The starting design is a 118-residue nanobody that sits on a largely helical surface of a Helicobacter outer membrane protein, using all three CDRs and part of its framework. The structures described here are computed, and every outcome is likewise a prediction rather than a measurement.

The target sequence, which may be one domain of the protein: MIFYRKEATMNALKKLSFCALLSLGLFAQTAHAKHLKGTINYPDWLEINFFDEKNPPNQYVGSASISGKRNDFYANYIPYDDQLPPEQNAEKIALLRARINAYSTLESILLTKMHNRIVKVLQVKNNVISHLFGLVDFLTSKSILAKRFVDTTNHRVYVMVQFPFIQPEDLIAYFKAKRIDLSSASATHLSALLNKALFHL

The starting nanobody: EVQLVESGGGLVQPGRSLTLSCAASGFEYFLRNAGWYRQAPGKQRELVAAIILGETYYADSVKGRFTISRDNAKNSIYLQMNSLRPEDTALYYCARALDSPQGQEPVWGQGTQVTVSS

This is the structural model for those sequences.
């Protein structure tokens, strides 16, 4: 009940009221919090990213209801496959959500924090924004499913995706297909900038 | 504080065309994962077309007639609607997919009315 995320603002209000009740007794707080957190022993990566919201670098989570509800916004992009178990249908939606989070974070980094540095390395005069978006699309396509967890009590699937370490050779090959000849030195520099931003190095 | 503003709706005859526009106010290029939805009176909101993670999606009822496109420099998406039919009559919404560990909801515009009638 407390773990439904649709009520982020209502959850805050309800959590504040509920936390005031819990402060009345330490032993009661511990037992009650166990029931609200559920009887489910969540993996540490979920506790950190989902419940504590600490947002460690290069960890992008997503979740979806196993119910297969057709009116979930993200479910509208992925046709429900009646030949798959409900949890596998939910995993496809959870994976989409995780990749959108990864995409949005990378987009923000590239467009707001690294824009001028990347433009200098690429040495392009035209279509700069288009090249940056192409790079975001490319790097997001490299994201991998790193973790998954099925909550059978609350009927949710959780996943985490991560970017792999970015190799200069991958950047050279990608930009060559875009008719940009990226030198080994420039590719190494761009790779270092991207990995520093993604991994907080 | 991203706001989405749809425009380009109107009353048209069957077989005619319209182009819908959706612009995001604000500083960020947030319409790269976004789409068009529609809601007819008494019906649930349904997907029309979307661009998500570089791929396009179309409802079967609009394939071949509608085209979604994006202009990243203008932070805008468009819906070109050709060969309009009376069943395309609906309130059309732009929506941006936002997702985060905090469980953000999609950002919706207020909608633009499309009415197709003789």
């Amino acid at each position: 009940m407390i773990f439904y995320r649709k009520e982020a603002t209502m959850n805050a209000l309800k959590k504040l009221s509920f936390c005031a009740l819990l402060s009345l007794g330490l032993f009661a707080q511990t037992a009650h919090a166990k029931h609200l957190k559920g009887t489910i022993n969540y993996p540490d990566w979920l506790e950190i990213n989902f419940f504590d919201e600490k947002n460690p670098p290069n960890q992008y989570v997503g979740s979806a209801s196993i119910s297969g509800k057709r009116n979930d916004f993200y479910a509208n992009y992925i046709p429900y496959d009646d030949q798959l178990p409900p949890e596998q249908n939910a995993e496809k939606i959870a994976l989409l959500r995780a990749r959108i989070n990864a995409y949005s974070t990378l987009e923000s980094i590239l467009l707001t924090k690294m824009h001028n540095r990347i433009v200098k390395v690429l040495q392009v005069k035209n279509n700069v924004i288009s090249h940056l978006f192409g790079l975001v699309d490319f790097l997001t396509s490299k994201s991998i499913l790193a973790k998954r967890f099925v909550d059978t009590t609350n009927h949710r699937v959780y996943v985490m995706v991560q970017f792999p370490f970015i190799q200069p050779e991958d950047l050279i090959a990608y930009f060559k297909a875009k008719r940009i000849d990226l030198s080994s030195a420039s590719a190494t520099h761009l790779s270092a900038l991207l990995n520093k931003a993604l991994f907080h190095l | 504080e991203v706001q989405l503003v749809e425009s380009g709706g109107g009353l048209v005859q069957p077989g005619r065309s319209l182009t819908l526009s959706c612009a995001a106010s604000g500083f960020e290029y947030f319409l790269r994962n976004a789409g068009w939805y529609r809601q007819a009176p008494g019906k649930q909101r349904e997907l029309v077309a979307a661009i998500i993670l570089g791929e396009t999606y179309y409802a079967d009822s609009v394939k071949g007639r509608f085209t979604i496109s994006r202009d990243n420099a203008k932070n805008s998406i468009y819906l070109q609607m050709n060969s309009l039919r009376p069943e395309d009559t609906a309130l059309y919404y732009c929506a941006r997919a936002l997702d985060s560990p905090q469980g953000q909801e999609p950002v919706w515009g207020q909608g633009t009315q499309v009415t197709v009638s003789s």

Numbering is sequential along each chain and follows no antibody scheme. In CDR1, R32 forms salt bridges with target E107 and D137 and lies against target Y103 and F133. CDR2 gathers A50, I52 and Y57 around target Y77, while its L53 meets target L96, R99, I100 and Y103. Framework Y37 and W108 join A95 and P106 of CDR3 around target F73.

Step 1 applies D99H+Q104L to the starting design, the first incumbent, and predicted binding is much weaker. Binder D99 only grazes target I100 and N101, as binder Q104 does target Y74. The variant has no reliable pose, and such faint contacts do not explain the loss.

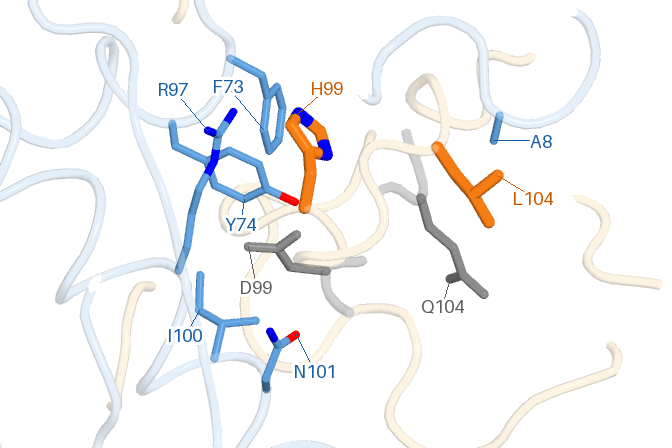
D99H+Q104L overlaid on the earlier pose, with old side chains in gray, new ones in orange and target residues, including Y74, I100 and N101, in blue. Throughout, dashed lines are the polar contacts of just the one model drawn; a bond that most other predictions lack is treated as absent in the text.

In step 2, Y29I+P106Q comes out behind in the prediction. Binder Y29 is marginal to target E107, whereas binder P106 rests on target F73. The variant cannot be placed with confidence, but replacing proline with a flexible, polar side chain may cost both packing and loop rigidity.

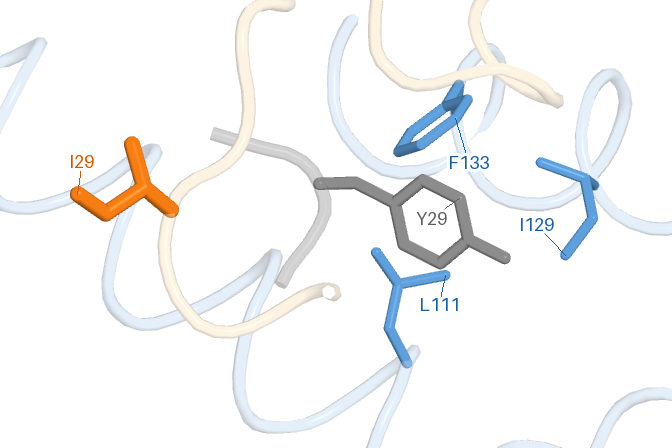
Y29I overlaid on the earlier pose, with target L111, I129 and F133.

Step 3, R32K+I52L, is predicted to be strongly deleterious. Lysine keeps the charge of binder R32 but lacks the flat guanidinium suited to bridging target E107 and D137, and leucine moves the branch point of a side chain touching target Y77. Either could matter, and no dependable pose emerges to distinguish them.

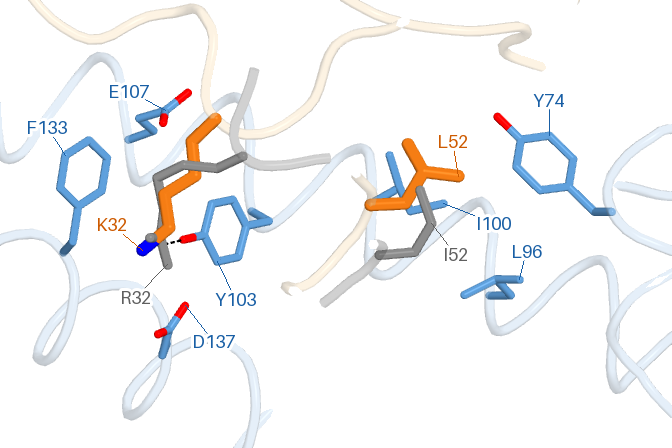
R32K+I52L with target I100, Y103, E107, F133 and D137.

With A97L+E105P in step 4, predicted affinity decreases. Binder A97 sits against target I100, while binder E105 has no consistent partner. The new contacts are uncertain, though leucine may crowd the site or proline may distort CDR3.

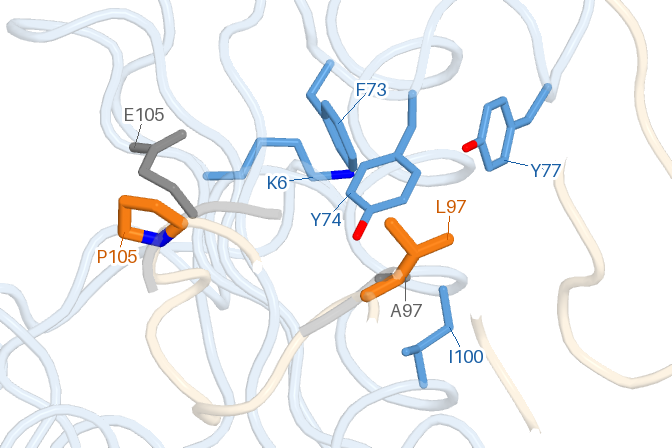
A97L+E105P with target F73, Y74, Y77 and I100.

Step 5 tries A97W+Q102R, and the modelled interface deteriorates sharply. Tryptophan adds great bulk where alanine met target I100, and arginine replaces a glutamine lying against target E53. The variant finds no convincing pose. Together with step 4, this suggests limited room at binder position 97, although neither step isolates it.

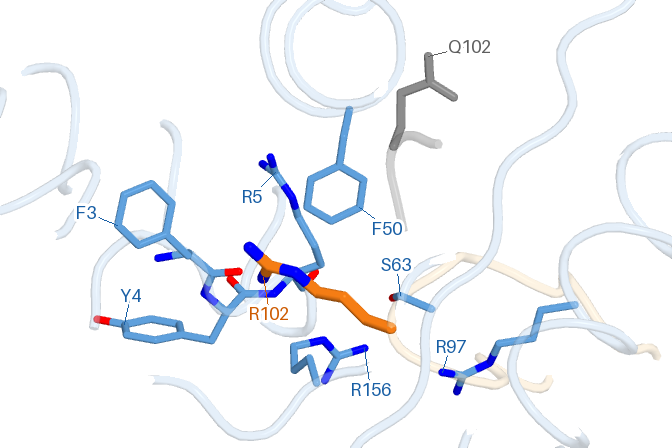
Q102R overlaid on the earlier pose, with target F50, S63, R97 and R156.

Predicted binding is weaker for P101G+P106A in step 6. These binder prolines contact target V61 and F73 respectively, and the positions of their replacements are unresolved. Removing both rings plausibly leaves CDR3 more flexible, with less nonpolar surface to bury.

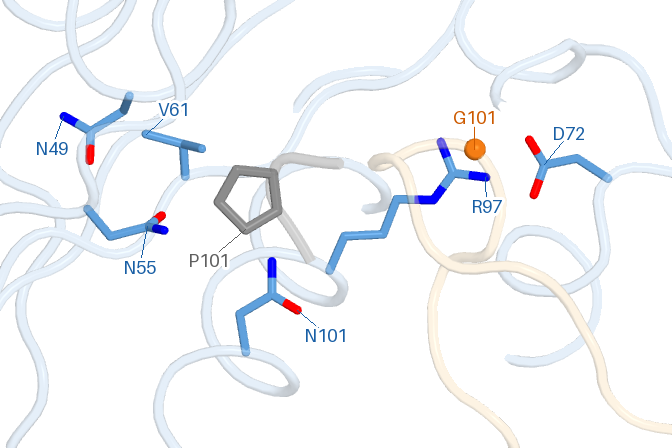
P101G overlaid on the earlier pose, with target N55, V61, R97 and N101.

Step 7, D99T+S100F, is predicted to be deleterious. Binder D99 skims the target, and the backbone of binder S100 hydrogen-bonds to target N101. Phenylalanine could keep a backbone bond in principle, so altered loop shape is a possible cause, but there is no trustworthy pose to check.

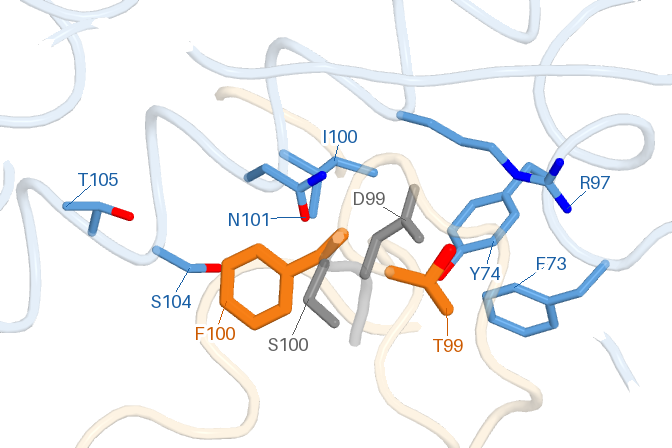
D99T+S100F overlaid on the earlier pose, with target I100, N101, S104 and T105.

In step 8, D99Y+Q104L comes out far behind in the prediction. The original residues make only glancing contacts with target I100, N101 and Y74, and the variant's placement is uncertain. Steps 1 and 8 share both Q104L and the loss of binder D99, so either could be responsible.

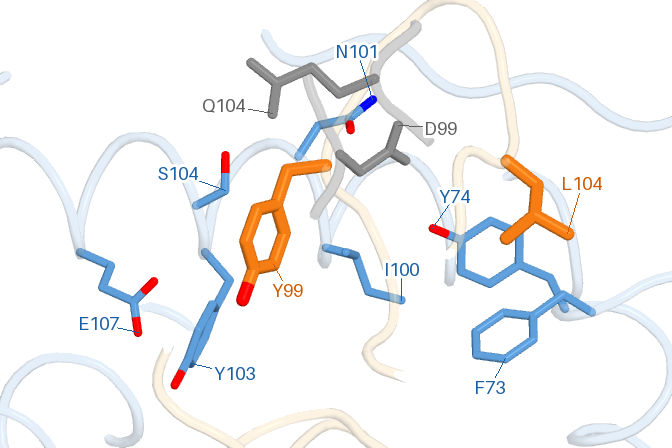
D99Y+Q104L with target Y74, I100, N101 and S104.

Step 9 introduces E28G+F30Y, and predicted affinity increases. Binder F30 only brushed target E107, but Y30 settles against target E107, L111 and F133. Tyrosine seems suited to this mixed patch, offering a ring to the nonpolar residues and a polar end near the acid. Binder E28 had no stable contact and G28 just reaches target E107, so removing a negative charge may also help.

The pose shifts, and binder R96 gains a salt bridge to target E107. Binder N72, A95 and S100 lose their contacts with target F133, F73 and N101 respectively. Neither substitution can be credited alone, and both carry forward in the new incumbent.

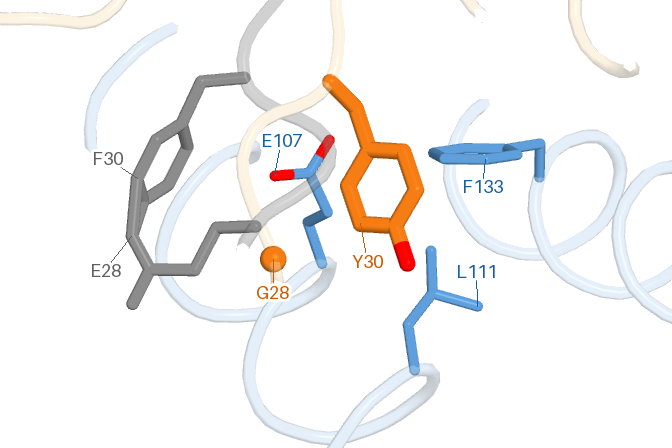
E28G+F30Y with target E107, L111 and F133.

With S100N+P101I in step 10, predicted binding is much weaker. Binder S100 now has no steady partner, and binder P101 lies against target N101. No clear pose results. As in step 6, a proline that may shape CDR3 is lost alongside another change.

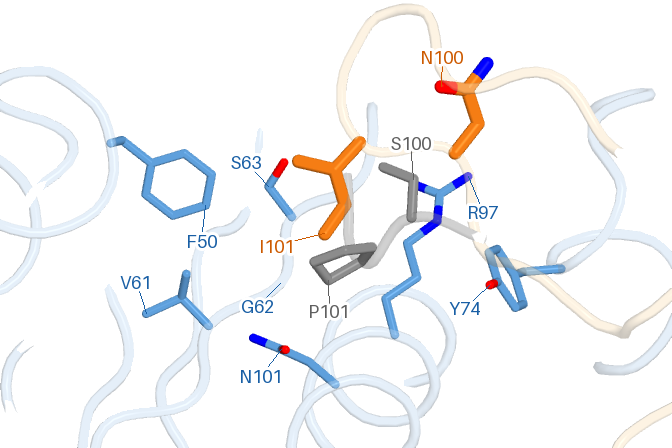
S100N+P101I overlaid on the earlier pose, with target V61, Y74, R97 and N101.

Step 11 makes N33M+L53I, and predicted affinity decreases steeply. Both original residues press on target Y103, and binder L53 also covers target R99 and I100. The new arrangement is undetermined, but a longer methionine or a β-branched isoleucine may fit this helix face poorly.

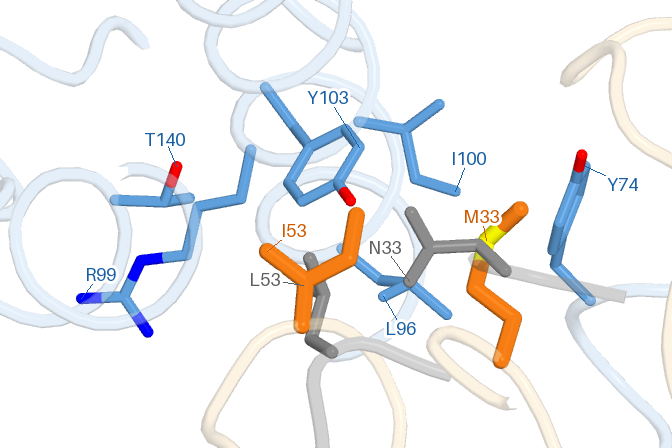
N33M+L53I with target L96, R99, I100 and Y103.

In step 12, R32G+Y57R comes out far ahead in the prediction. Binder R32 gives up its contacts with target Y103 and F133 and its salt bridge to target D137, while G32 hydrogen-bonds through its backbone to target E107. Binder R57 keeps the packing that tyrosine had on target Y77 and adds a hydrogen bond to that residue's backbone, a dual role that suits arginine's long stem and polar tip.

The pose shifts again, bringing binder N33, I52 and N72 against target I100, F73 and F133 respectively. This reseating may contribute to the gain. Both substitutions join the incumbent.

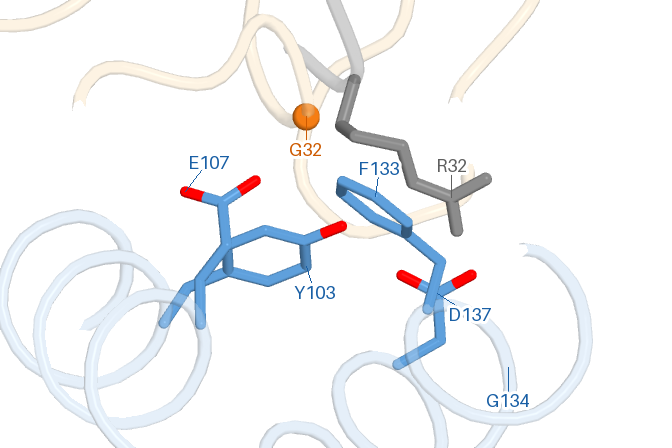
R32G with target Y103, E107, F133 and D137.

Step 13, G54P+G103R, is predicted to be highly deleterious. Binder G54 and G103 scarcely reach target D137 and N101 respectively, and the variant has no well-defined pose, so contacts explain little. One or both glycines may permit turns that other residues resist.

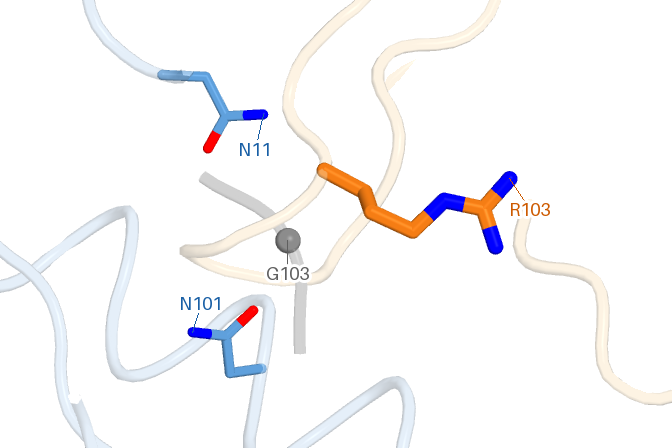
G103R with target N11 and N101.

Step 14, G32R+L98T, is predicted to be about neutral, and the incumbent stays. The restored arginine trades the backbone bond to target E107 for its former contacts with target Y103, F133 and D137. Binder T98 exchanges leucine's packing on target I100 and N101 for a backbone hydrogen bond to target Y74. Binder A97 gains packing on that tyrosine, while binder F27, N33 and I52 lose contact with target T112, Y103 and I100 respectively. Glycine at binder position 32 thus appears dispensable, which hints that Y57R matters in step 12, though L98T could be masking a cost.

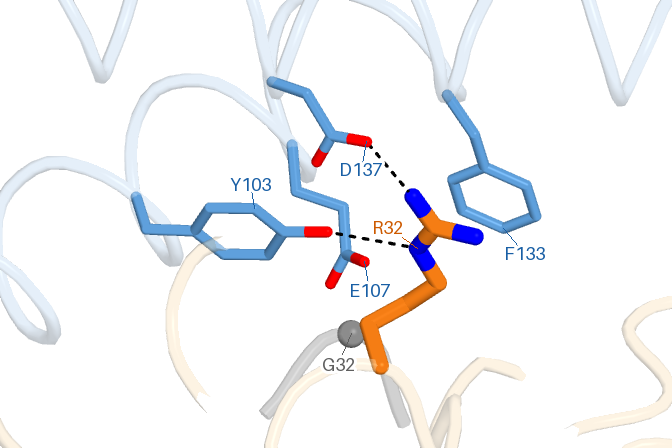
G32R with target Y103, E107, F133 and D137.

With R57K+A95S in step 15, the modelled interface deteriorates greatly. Binder K57 still lies on target Y77 but lacks arginine's hydrogen bond to its backbone, and the more polar S95 loses the contact that alanine makes with target F73 in the incumbent. The pose shifts and binder R70 gains a salt bridge to target D137, but binder Y37, A97 and E105 lose, respectively, a hydrogen bond to target F73, packing on target I100 and a salt bridge with target R97. Either substitution could set off this rearrangement, and neither is kept.

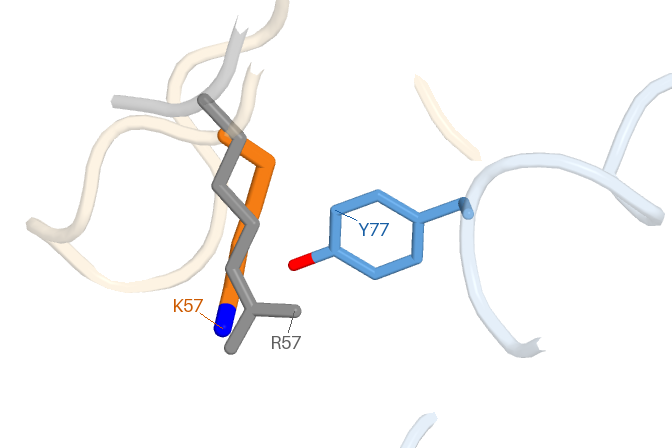
R57K with target Y77.

The best design overall carries E28G+F30Y+R32G+Y57R. Its predicted binding is much stronger than that of the starting design, and its interface is modelled with moderate confidence.

Its sequence: EVQLVESGGGLVQPGRSLTLSCAASGFGYYLGNAGWYRQAPGKQRELVAAIILGETRYADSVKGRFTISRDNAKNSIYLQMNSLRPEDTALYYCARALDSPQGQEPVWGQGTQVTVSS

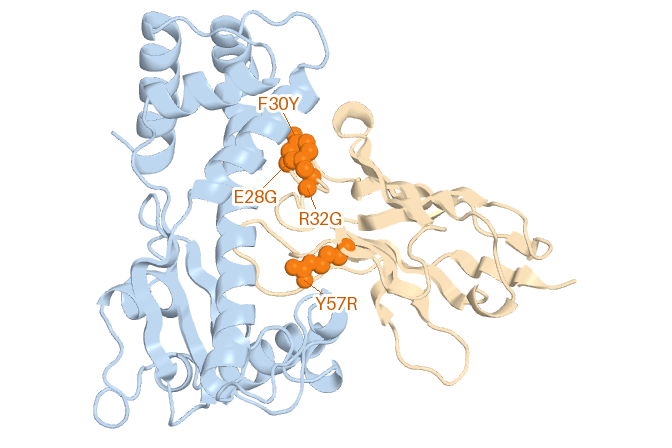
The whole final complex, with the target in pale blue, the binder in pale orange and the side chains that differ from the start as orange spheres.

The predictions favor a binder that covers three neighboring patches. At target F73 and Y77, they favor aromatic and nonpolar packing from binder Y37, I52, A95, P106 and W108, plus an arginine at 57 that both packs and reaches the target backbone. Along the helix bearing target I100 and Y103, they favor keeping binder N33, L53 and a small A97. At target E107, L111, T112 and F133, they favor the aromatic binder residues F27 and Y30, accompanied by G28. Binder position 32 can be glycine or, at least alongside T98, arginine.

The predictions also favor leaving most of CDR3 intact, including Q104, which ends up hydrogen-bonded to the backbone of target V61 and S63, and E105, which pairs with target R97. They disfavor variants that remove its prolines, enlarge A97, replace D99 or fill in binder G54 and G103, and even those with mild-looking exchanges of arginine for lysine or between leucine and isoleucine. Because every substitution is tested in a pair, these preferences at single positions remain inferences.